# Nanobody replacements at the surface of a DUF7644 domain-containing protein

The nanobody covered a patch of the target, a DUF7644 domain-containing protein, made of β-strands flanked by helix and loop residues. Aliphatic side chains lay there among charged ones. All structures and binding effects below were computed, and none of these binders was made or assayed.

Target sequence: MNKFKKWFNKKILGNINSVYKVTYKYTTQSGREEDLVIRVIESNTVKAKYKADDLVMSKIAYKDNIKFVNIREE

Starting nanobody: QVQLQESGGGLVQAGGSLTLSCAVSGLTRSLLAFGWFRQAPGKEREFVAAILSGGAGTYYTDSVKGRFTISRDNAKNTVFLQMNSLKPEDTAVYYCAAGYFFFQTSSRPGQVFDYWGQGTQVTVSS

Co-folded model of the target and the binder:
Amino acid sequence: MNKFKKWFNKKILGNINSVYKVTYKYTTQSGREEDLVIRVIESNTVKAKYKADDLVMSKIAYKDNIKFVNIREE
Amino acid sequence: QVQLQESGGGLVQAGGSLTLSCAVSGLTRSLLAFGWFRQAPGKEREFVAAILSGGAGTYYTDSVKGRFTISRDNAKNTVFLQMNSLKPEDTAVYYCAAGYFFFQTSSRPGQVFDYWGQGTQVTVSS
Repeated sequence: MNKFKKWFNKKILGNINSVYKVTYKYTTQSGREEDLVIRVIESNTVKAKYKADDLVMSKIAYKDNIKFVNIREE
Repeated sequence: QVQLQESGGGLVQAGGSLTLSCAVSGLTRSLLAFGWFRQAPGKEREFVAAILSGGAGTYYTDSVKGRFTISRDNAKNTVFLQMNSLKPEDTAVYYCAAGYFFFQTSSRPGQVFDYWGQGTQVTVSS
């Protein structure tokens, strides 16, 4: 699929799912900072971040010490 | 509902090869990750390999890099583990796993999978 057709399907039609890499930083119980990466499948960045935030809050024990860093399509 | 069935295990001499297969049924949409884990007698289950949907990558534990290859046939909903240059220390029950997301920290990939197979025995003799 060429770059324009992929862009059009994603931006205009919203009909291509992609894998999104969502990166957070968190502080461990010992005080060490670590990267936390979660990957999700979604149709756009907004939905992907929403899904990733929801999974982090539901699956990760130390959610009060978690800060969003970035999100990118892979 | 989602079910995983491993096959392809068996007895093989050191230096040999095996291909494990994992048939996936009962799919709901958006499974992101498939993985292989193994458990040797008296040891904890350990991560072996993972493959993410959409070509987002493969991941391997250090002890199998260069010898094992994970792959997926999307048309057949089947995940494979090609195991080459097998060593006696590769002897274990191998489990297929699948999940809706792939979580990792700086120290390790893929801790949580939603679905697991029953396992297939791989025995590597000297």

Numbering runs sequentially along each chain, not by an antibody scheme.

At the start, the binder's CDR3 ran along a target strand, with Phe102 and Gln104 making backbone hydrogen bonds to target Arg39 and Val37, respectively. Binder Phe101, Phe103 and Thr105 packed alongside, joined by Leu32 of CDR1, while binder Tyr59 and Gln104 also hydrogen-bonded to target Arg39. Each variant was built from and compared with the best design so far, called the reference. All replacements were in the binder.

## 1. A56G+F101Y

After A56G+F101Y, the binder showed a loss in predicted affinity relative to the starting design. Ala56 in CDR2 had only grazed target Glu74, whereas Phe101 in CDR3 had packed against target Ile38 and Leu55. The variant could not be placed reliably, and the effects of a more flexible CDR2 and an added hydroxyl could not be separated.

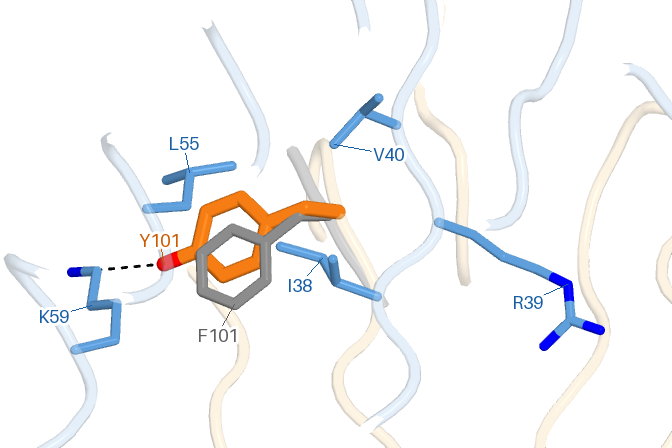
F101Y, with the old side chain in gray, the new one in orange and target Ile38, Arg39, Val40, Leu55 and Lys59 in blue. These views use one predicted model apiece and draw its polar contacts as dashes; some don't hold up in repeat predictions, and the text doesn't count them.

## 2. F101P

Against the reference, the F101P variant lost heavily on predicted affinity. Proline removed the ring that had rested on target Ile38 and Leu55, and no dependable binding mode emerged. It may also have distorted the backbone just before binder Phe102, which paired with the target strand.

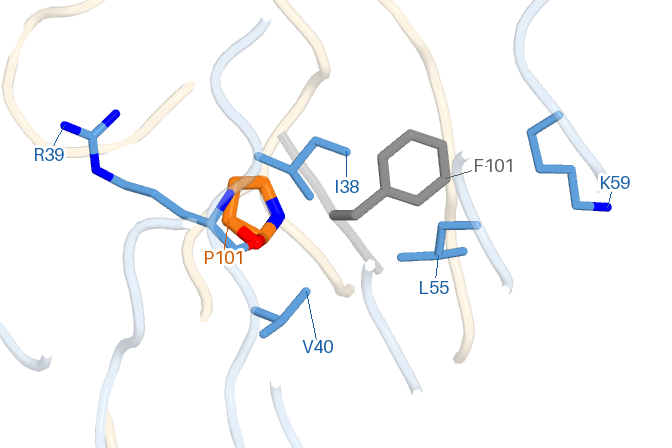
F101P near target Ile38, Leu55 and Lys59.

## 3. L31A+S107D

It seemed that L31A+S107D left predicted affinity lower. Leu31 in CDR1 had brushed target Ile41, and Ser107 in CDR3 had brushed target Glu34; the new contacts were uncertain. Repulsion between aspartate and that glutamate was one plausible cause, and the loss of leucine's bulk another.

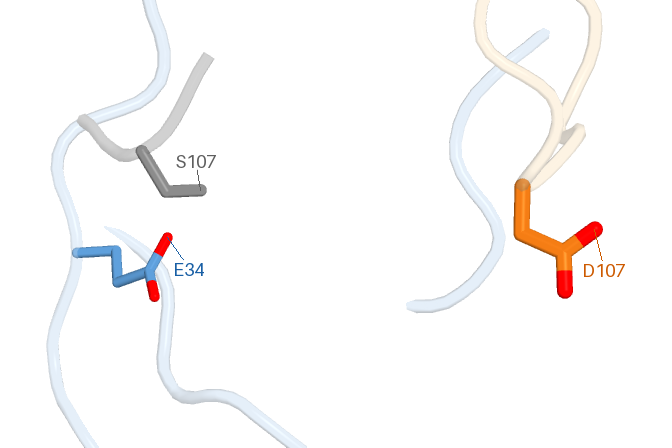
S107D beside target Glu34, with the variant laid onto the reference's pose.

## 4. T105D

Following T105D, the binder was expected to bind less tightly. Thr105 in CDR3 had leaned on target Tyr26, and the variant had no trustworthy placement. Aspartate lacks threonine's methyl group, and its charge probably suited a site near target Glu34 and Asp35 poorly.

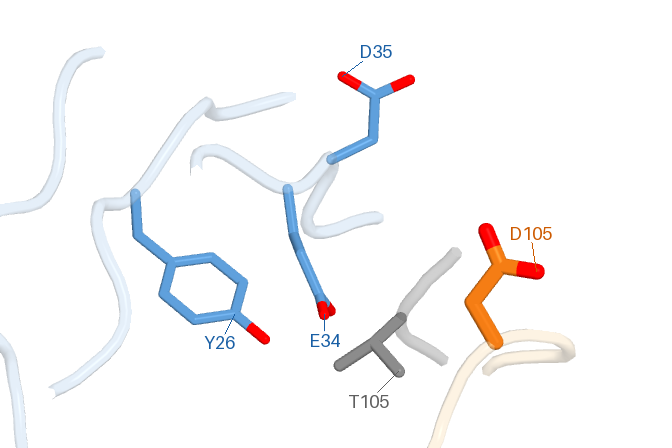
T105D overlaid on the reference's pose, with target Tyr26, Glu34 and Asp35.

## 5. Y59N+F103P

Y59N+F103P, applied to the reference, yielded a far looser binder in the prediction. Tyr59 in CDR2 had hydrogen-bonded to target Arg39, and Phe103 in CDR3 had covered target Leu36 and Ile60. The new complex was too uncertain to interpret. Asparagine may have been too short for the bond, and proline may have disrupted the strand pairing, but neither was tried alone.

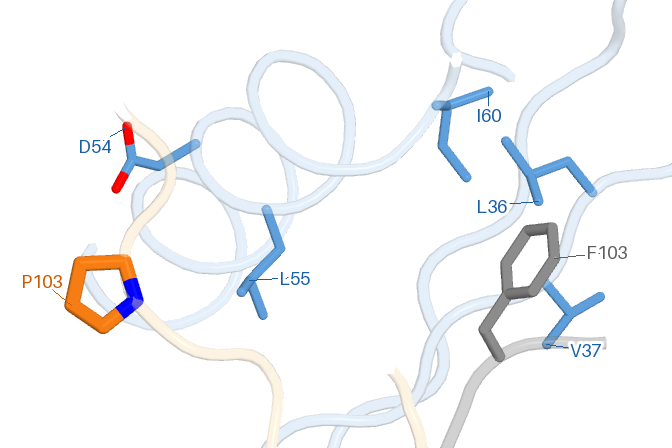
F103P superimposed on the reference's pose, near target Leu36, Val37, Leu55 and Ile60.

## 6. S53V

After S53V, computed affinity fell below that of the reference. Ser53 in CDR2 had made glancing contact with target Val19 and Ile41. Valine might seem a match for those nonpolar neighbors, yet the variant found no convincing pose, perhaps because a branched side chain fitted the loop badly.

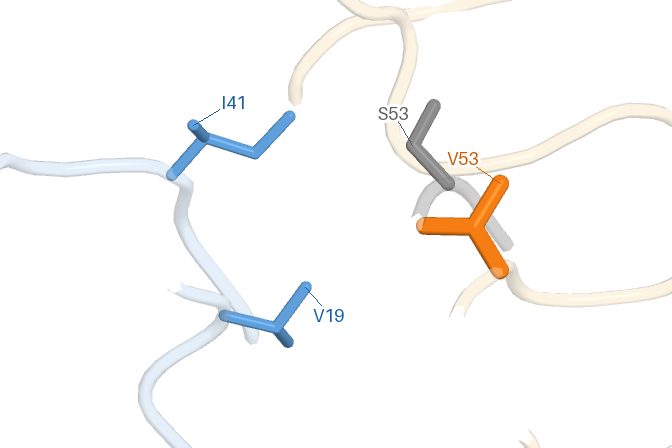
S53V beside target Val19 and Ile41.

## 7. S53T+F101Y

Against the reference, the S53T+F101Y variant lost on predicted affinity. It altered the light contact with target Val19 and Ile41 and the ring lying on target Ile38 and Leu55, leaving the binding geometry unresolved. Threonine branches as valine does, which suggested a shared problem at binder position 53, although tyrosine could also have contributed.

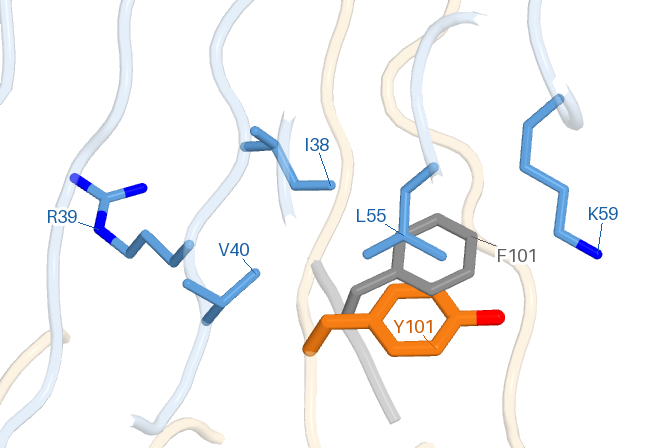
F101Y with target Ile38, Arg39, Val40, Leu55 and Lys59.

## 8. F103I

It appeared that F103I left predicted affinity higher. In CDR3, phenylalanine had contacted target Leu36 and Ile60, whereas isoleucine lay against target Ile38 and Lys59. Binder Val112 also gained contact with target Lys59, and binder Phe101 lost its contact with target Ile38. Isoleucine favors an extended backbone and may have fitted this aliphatic surface better than a broad ring. This variant became the reference.

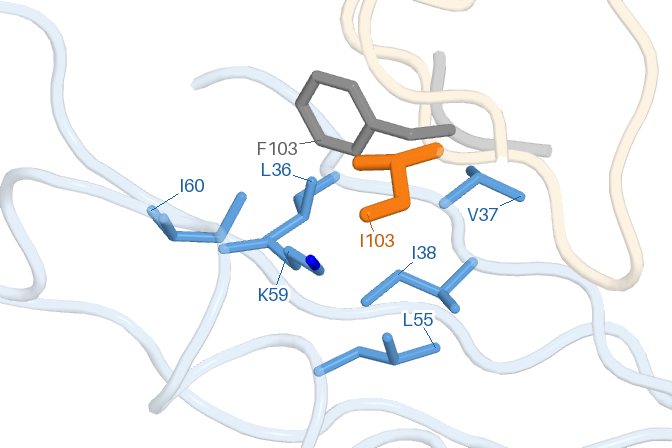
F103I among target Leu36, Ile38, Leu55, Lys59 and Ile60.

## 9. L52R+S107N

Following L52R+S107N, the binder was predicted to hold the target much less tightly. Leu52 in CDR2 had just reached target Arg39, and Ser107 in CDR3 had skimmed target Glu34. No reliable pose was obtained. Bringing two arginines together was a likely liability, though this pair of replacements could not establish that.

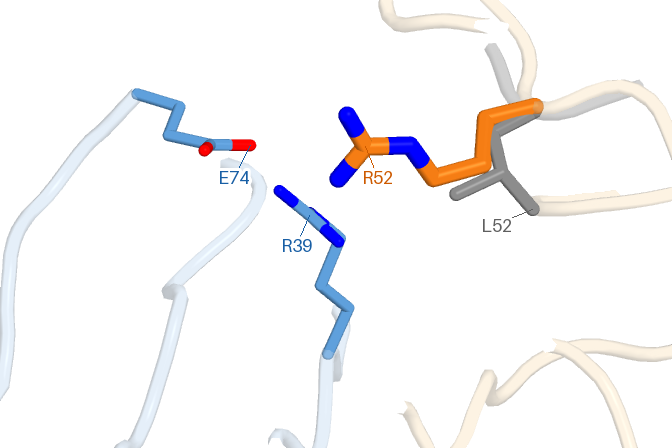
L52R near target Arg39 and Glu74, with the variant laid onto the reference's pose.

## 10. L52R

L52R, applied alone, yielded a far looser predicted binder, again without a clear placement. The replacement at binder position 107 was therefore not needed for a large loss. Although target Glu74 lay nearby, arginine probably repelled or crowded target Arg39, which several binder residues engaged.

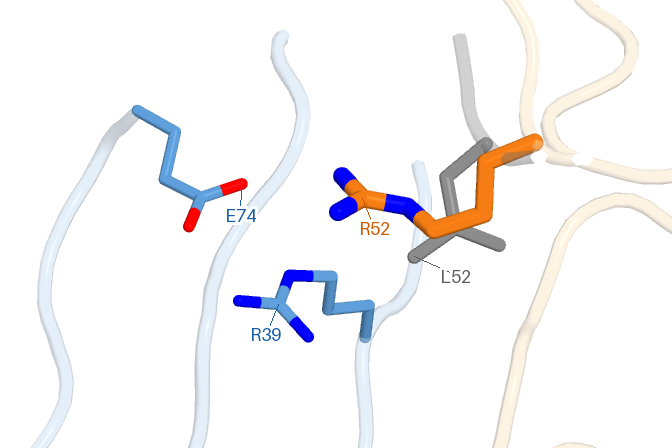
L52R with target Arg39 and Glu74.

## 11. V112G

After V112G, the binder showed a gain in predicted affinity over the reference. Val112 in CDR3 had rested against target Lys59, while glycine made no lasting target contact. Binder Gln104 also lost its packing on target Val37, though their backbone bond remained. These losses did not explain the gain; glycine may have let the loop relax. The new reference carried F103I+V112G.

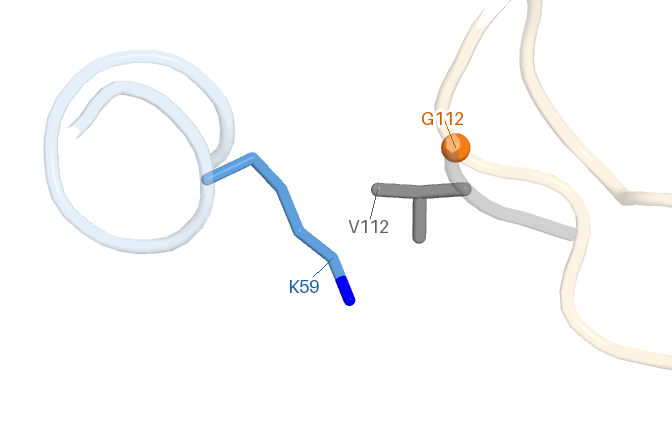
V112G beside target Lys59.

## 12. Q104E

Against the reference, the Q104E variant came out behind on computed affinity. This CDR3 residue kept its backbone bond to target Val37 and now packed against it, but lost the hydrogen bond to target Arg39. Glutamate might have been expected to form a salt bridge there, yet none appeared. The neutral amide apparently suited the local geometry better.

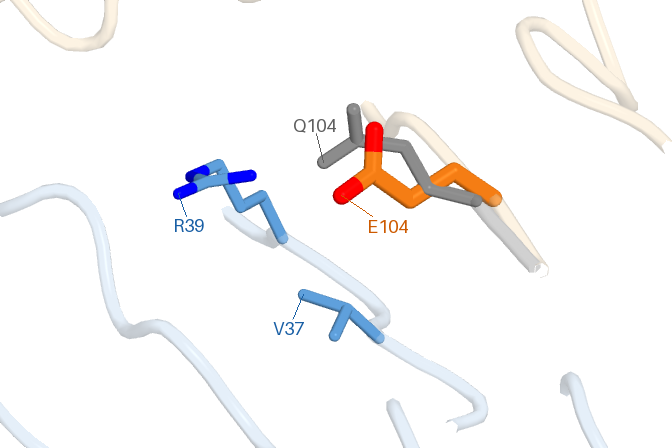
Q104E with target Val37 and Arg39.

## 13. D114F

It seemed that D114F lowered predicted affinity. Neither aspartate nor phenylalanine at this CDR3 position touched the target consistently, so the contacts offered no explanation. An indirect effect on loop shape was possible.

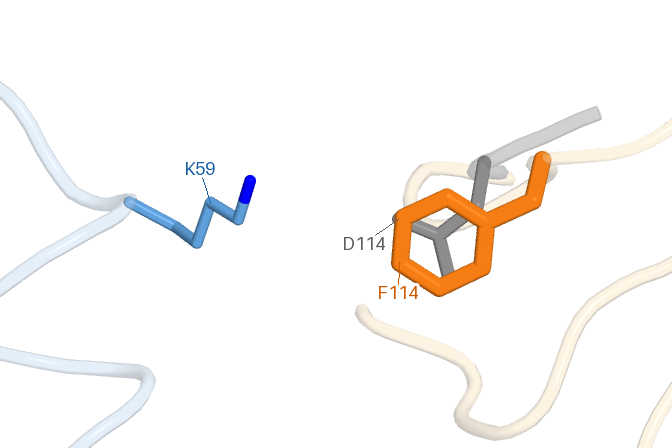
D114F shown with target Lys59.

## 14. L32F

Following L32F, the binder was modelled as binding less tightly. In the reference, Leu32 of CDR1 nestled against target Val19, Arg39, Val40 and Ile41. Phenylalanine kept these contacts except the one with Val40, and binder Ala56 came to lie on target Val19. The larger, flat ring probably matched the patch less closely than leucine.

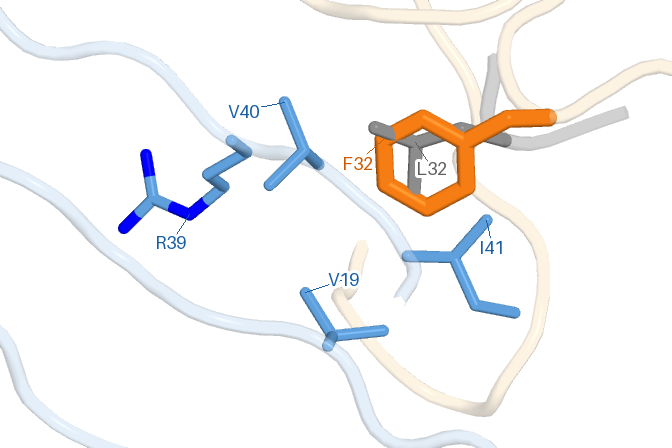
L32F against target Val19, Arg39, Val40 and Ile41.

## 15. G54R+F101Y

G54R+F101Y, applied to the reference, yielded a tighter predicted binder and was carried forward. Gly54 in CDR2 had scarcely met target Val19 and Glu74, whereas arginine packed against target Val19 and Ile41, presumably through its aliphatic stem. Tyr101 in CDR3 preserved the ring's packing on target Leu55 and Lys59 and added a hydrogen bond to that lysine. Binder Ala56 gained contact with target Val19, while binder Ile103 lost contact with target Lys59.

Either replacement could have supplied the gain. F101Y had appeared in two losing variants, with different partners and an earlier reference, so its own effect remained unknown.

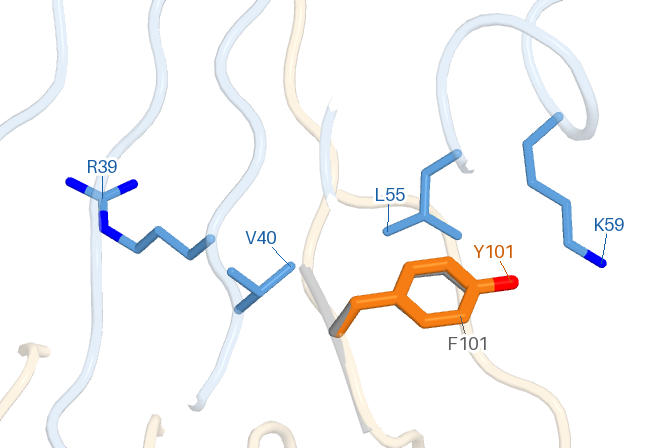
F101Y near target Arg39, Val40, Leu55 and Lys59.

## 16. F102Y+T105K

After F102Y+T105K, both in CDR3, the binder showed a loss in predicted affinity. Tyr102 kept the backbone bond to target Arg39, while Lys105 retained threonine's contact with target Tyr26 but not with target Leu36. Binder Tyr101 lost both its packing and its hydrogen bond with target Lys59, binder Ala56 left target Val19, and binder Arg29 approached the like-charged target Lys51.

These changes apparently outweighed a new backbone bond between binder Ser106 and target Asp35 and renewed contact between binder Ile103 and target Lys59. Neither replacement could be blamed individually.

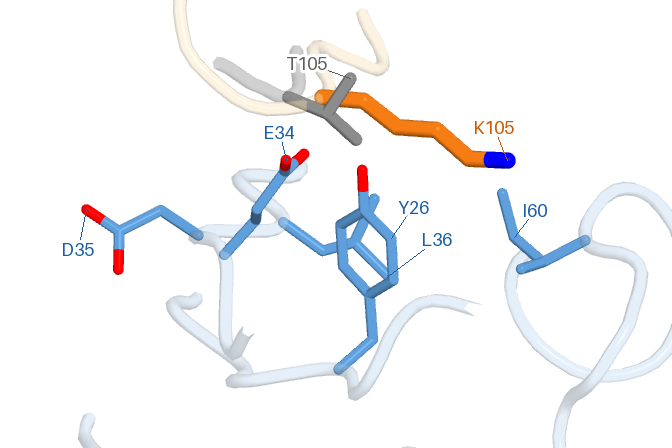
T105K among target Tyr26, Glu34, Asp35, Leu36 and Ile60.

## The resulting design and the target's preferences

Variant 15, carrying G54R+F101Y+F103I+V112G, was the best design overall. Its predicted binding was far better than that of the starting nanobody, and its interface was modelled with confidence.

Final sequence: QVQLQESGGGLVQAGGSLTLSCAVSGLTRSLLAFGWFRQAPGKEREFVAAILSRGAGTYYTDSVKGRFTISRDNAKNTVFLQMNSLKPEDTAVYYCAAGYYFIQTSSRPGQGFDYWGQGTQVTVSS

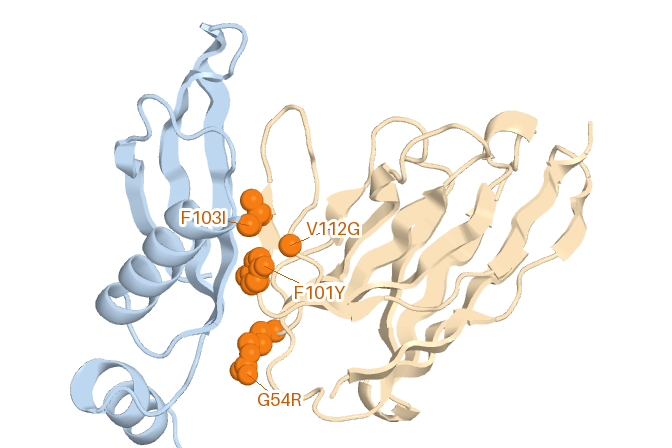
The whole final complex, with the target in pale blue, the binder in pale orange and the side chains that differ from the start as orange spheres.

The predictions favored a CDR3 paired with the target strand, through backbone bonds from binder Phe102 and Gln104 to target Arg39 and Val37. Around that pairing, they favored isoleucine at binder position 103 against target Ile38 and Ile60, a neutral amide at 104 for target Arg39, and threonine at 105 against target Tyr26 and Leu36. An aromatic ring at binder position 101 covered target Leu55 and Lys59, and glycine was preferred to valine at 112.

Beyond CDR3, the favored design covered target Val19 and Ile41 with binder Leu32 and the long side chain of Arg54. Binder Ala56 added contact with that valine, and binder Tyr59 hydrogen-bonded to target Arg39.

On the binder, the predictions disfavored arginine at 52, β-branched residues at 53, acids at 104 or 105, phenylalanine at 32 or 114, and proline in or beside the paired stretch of CDR3.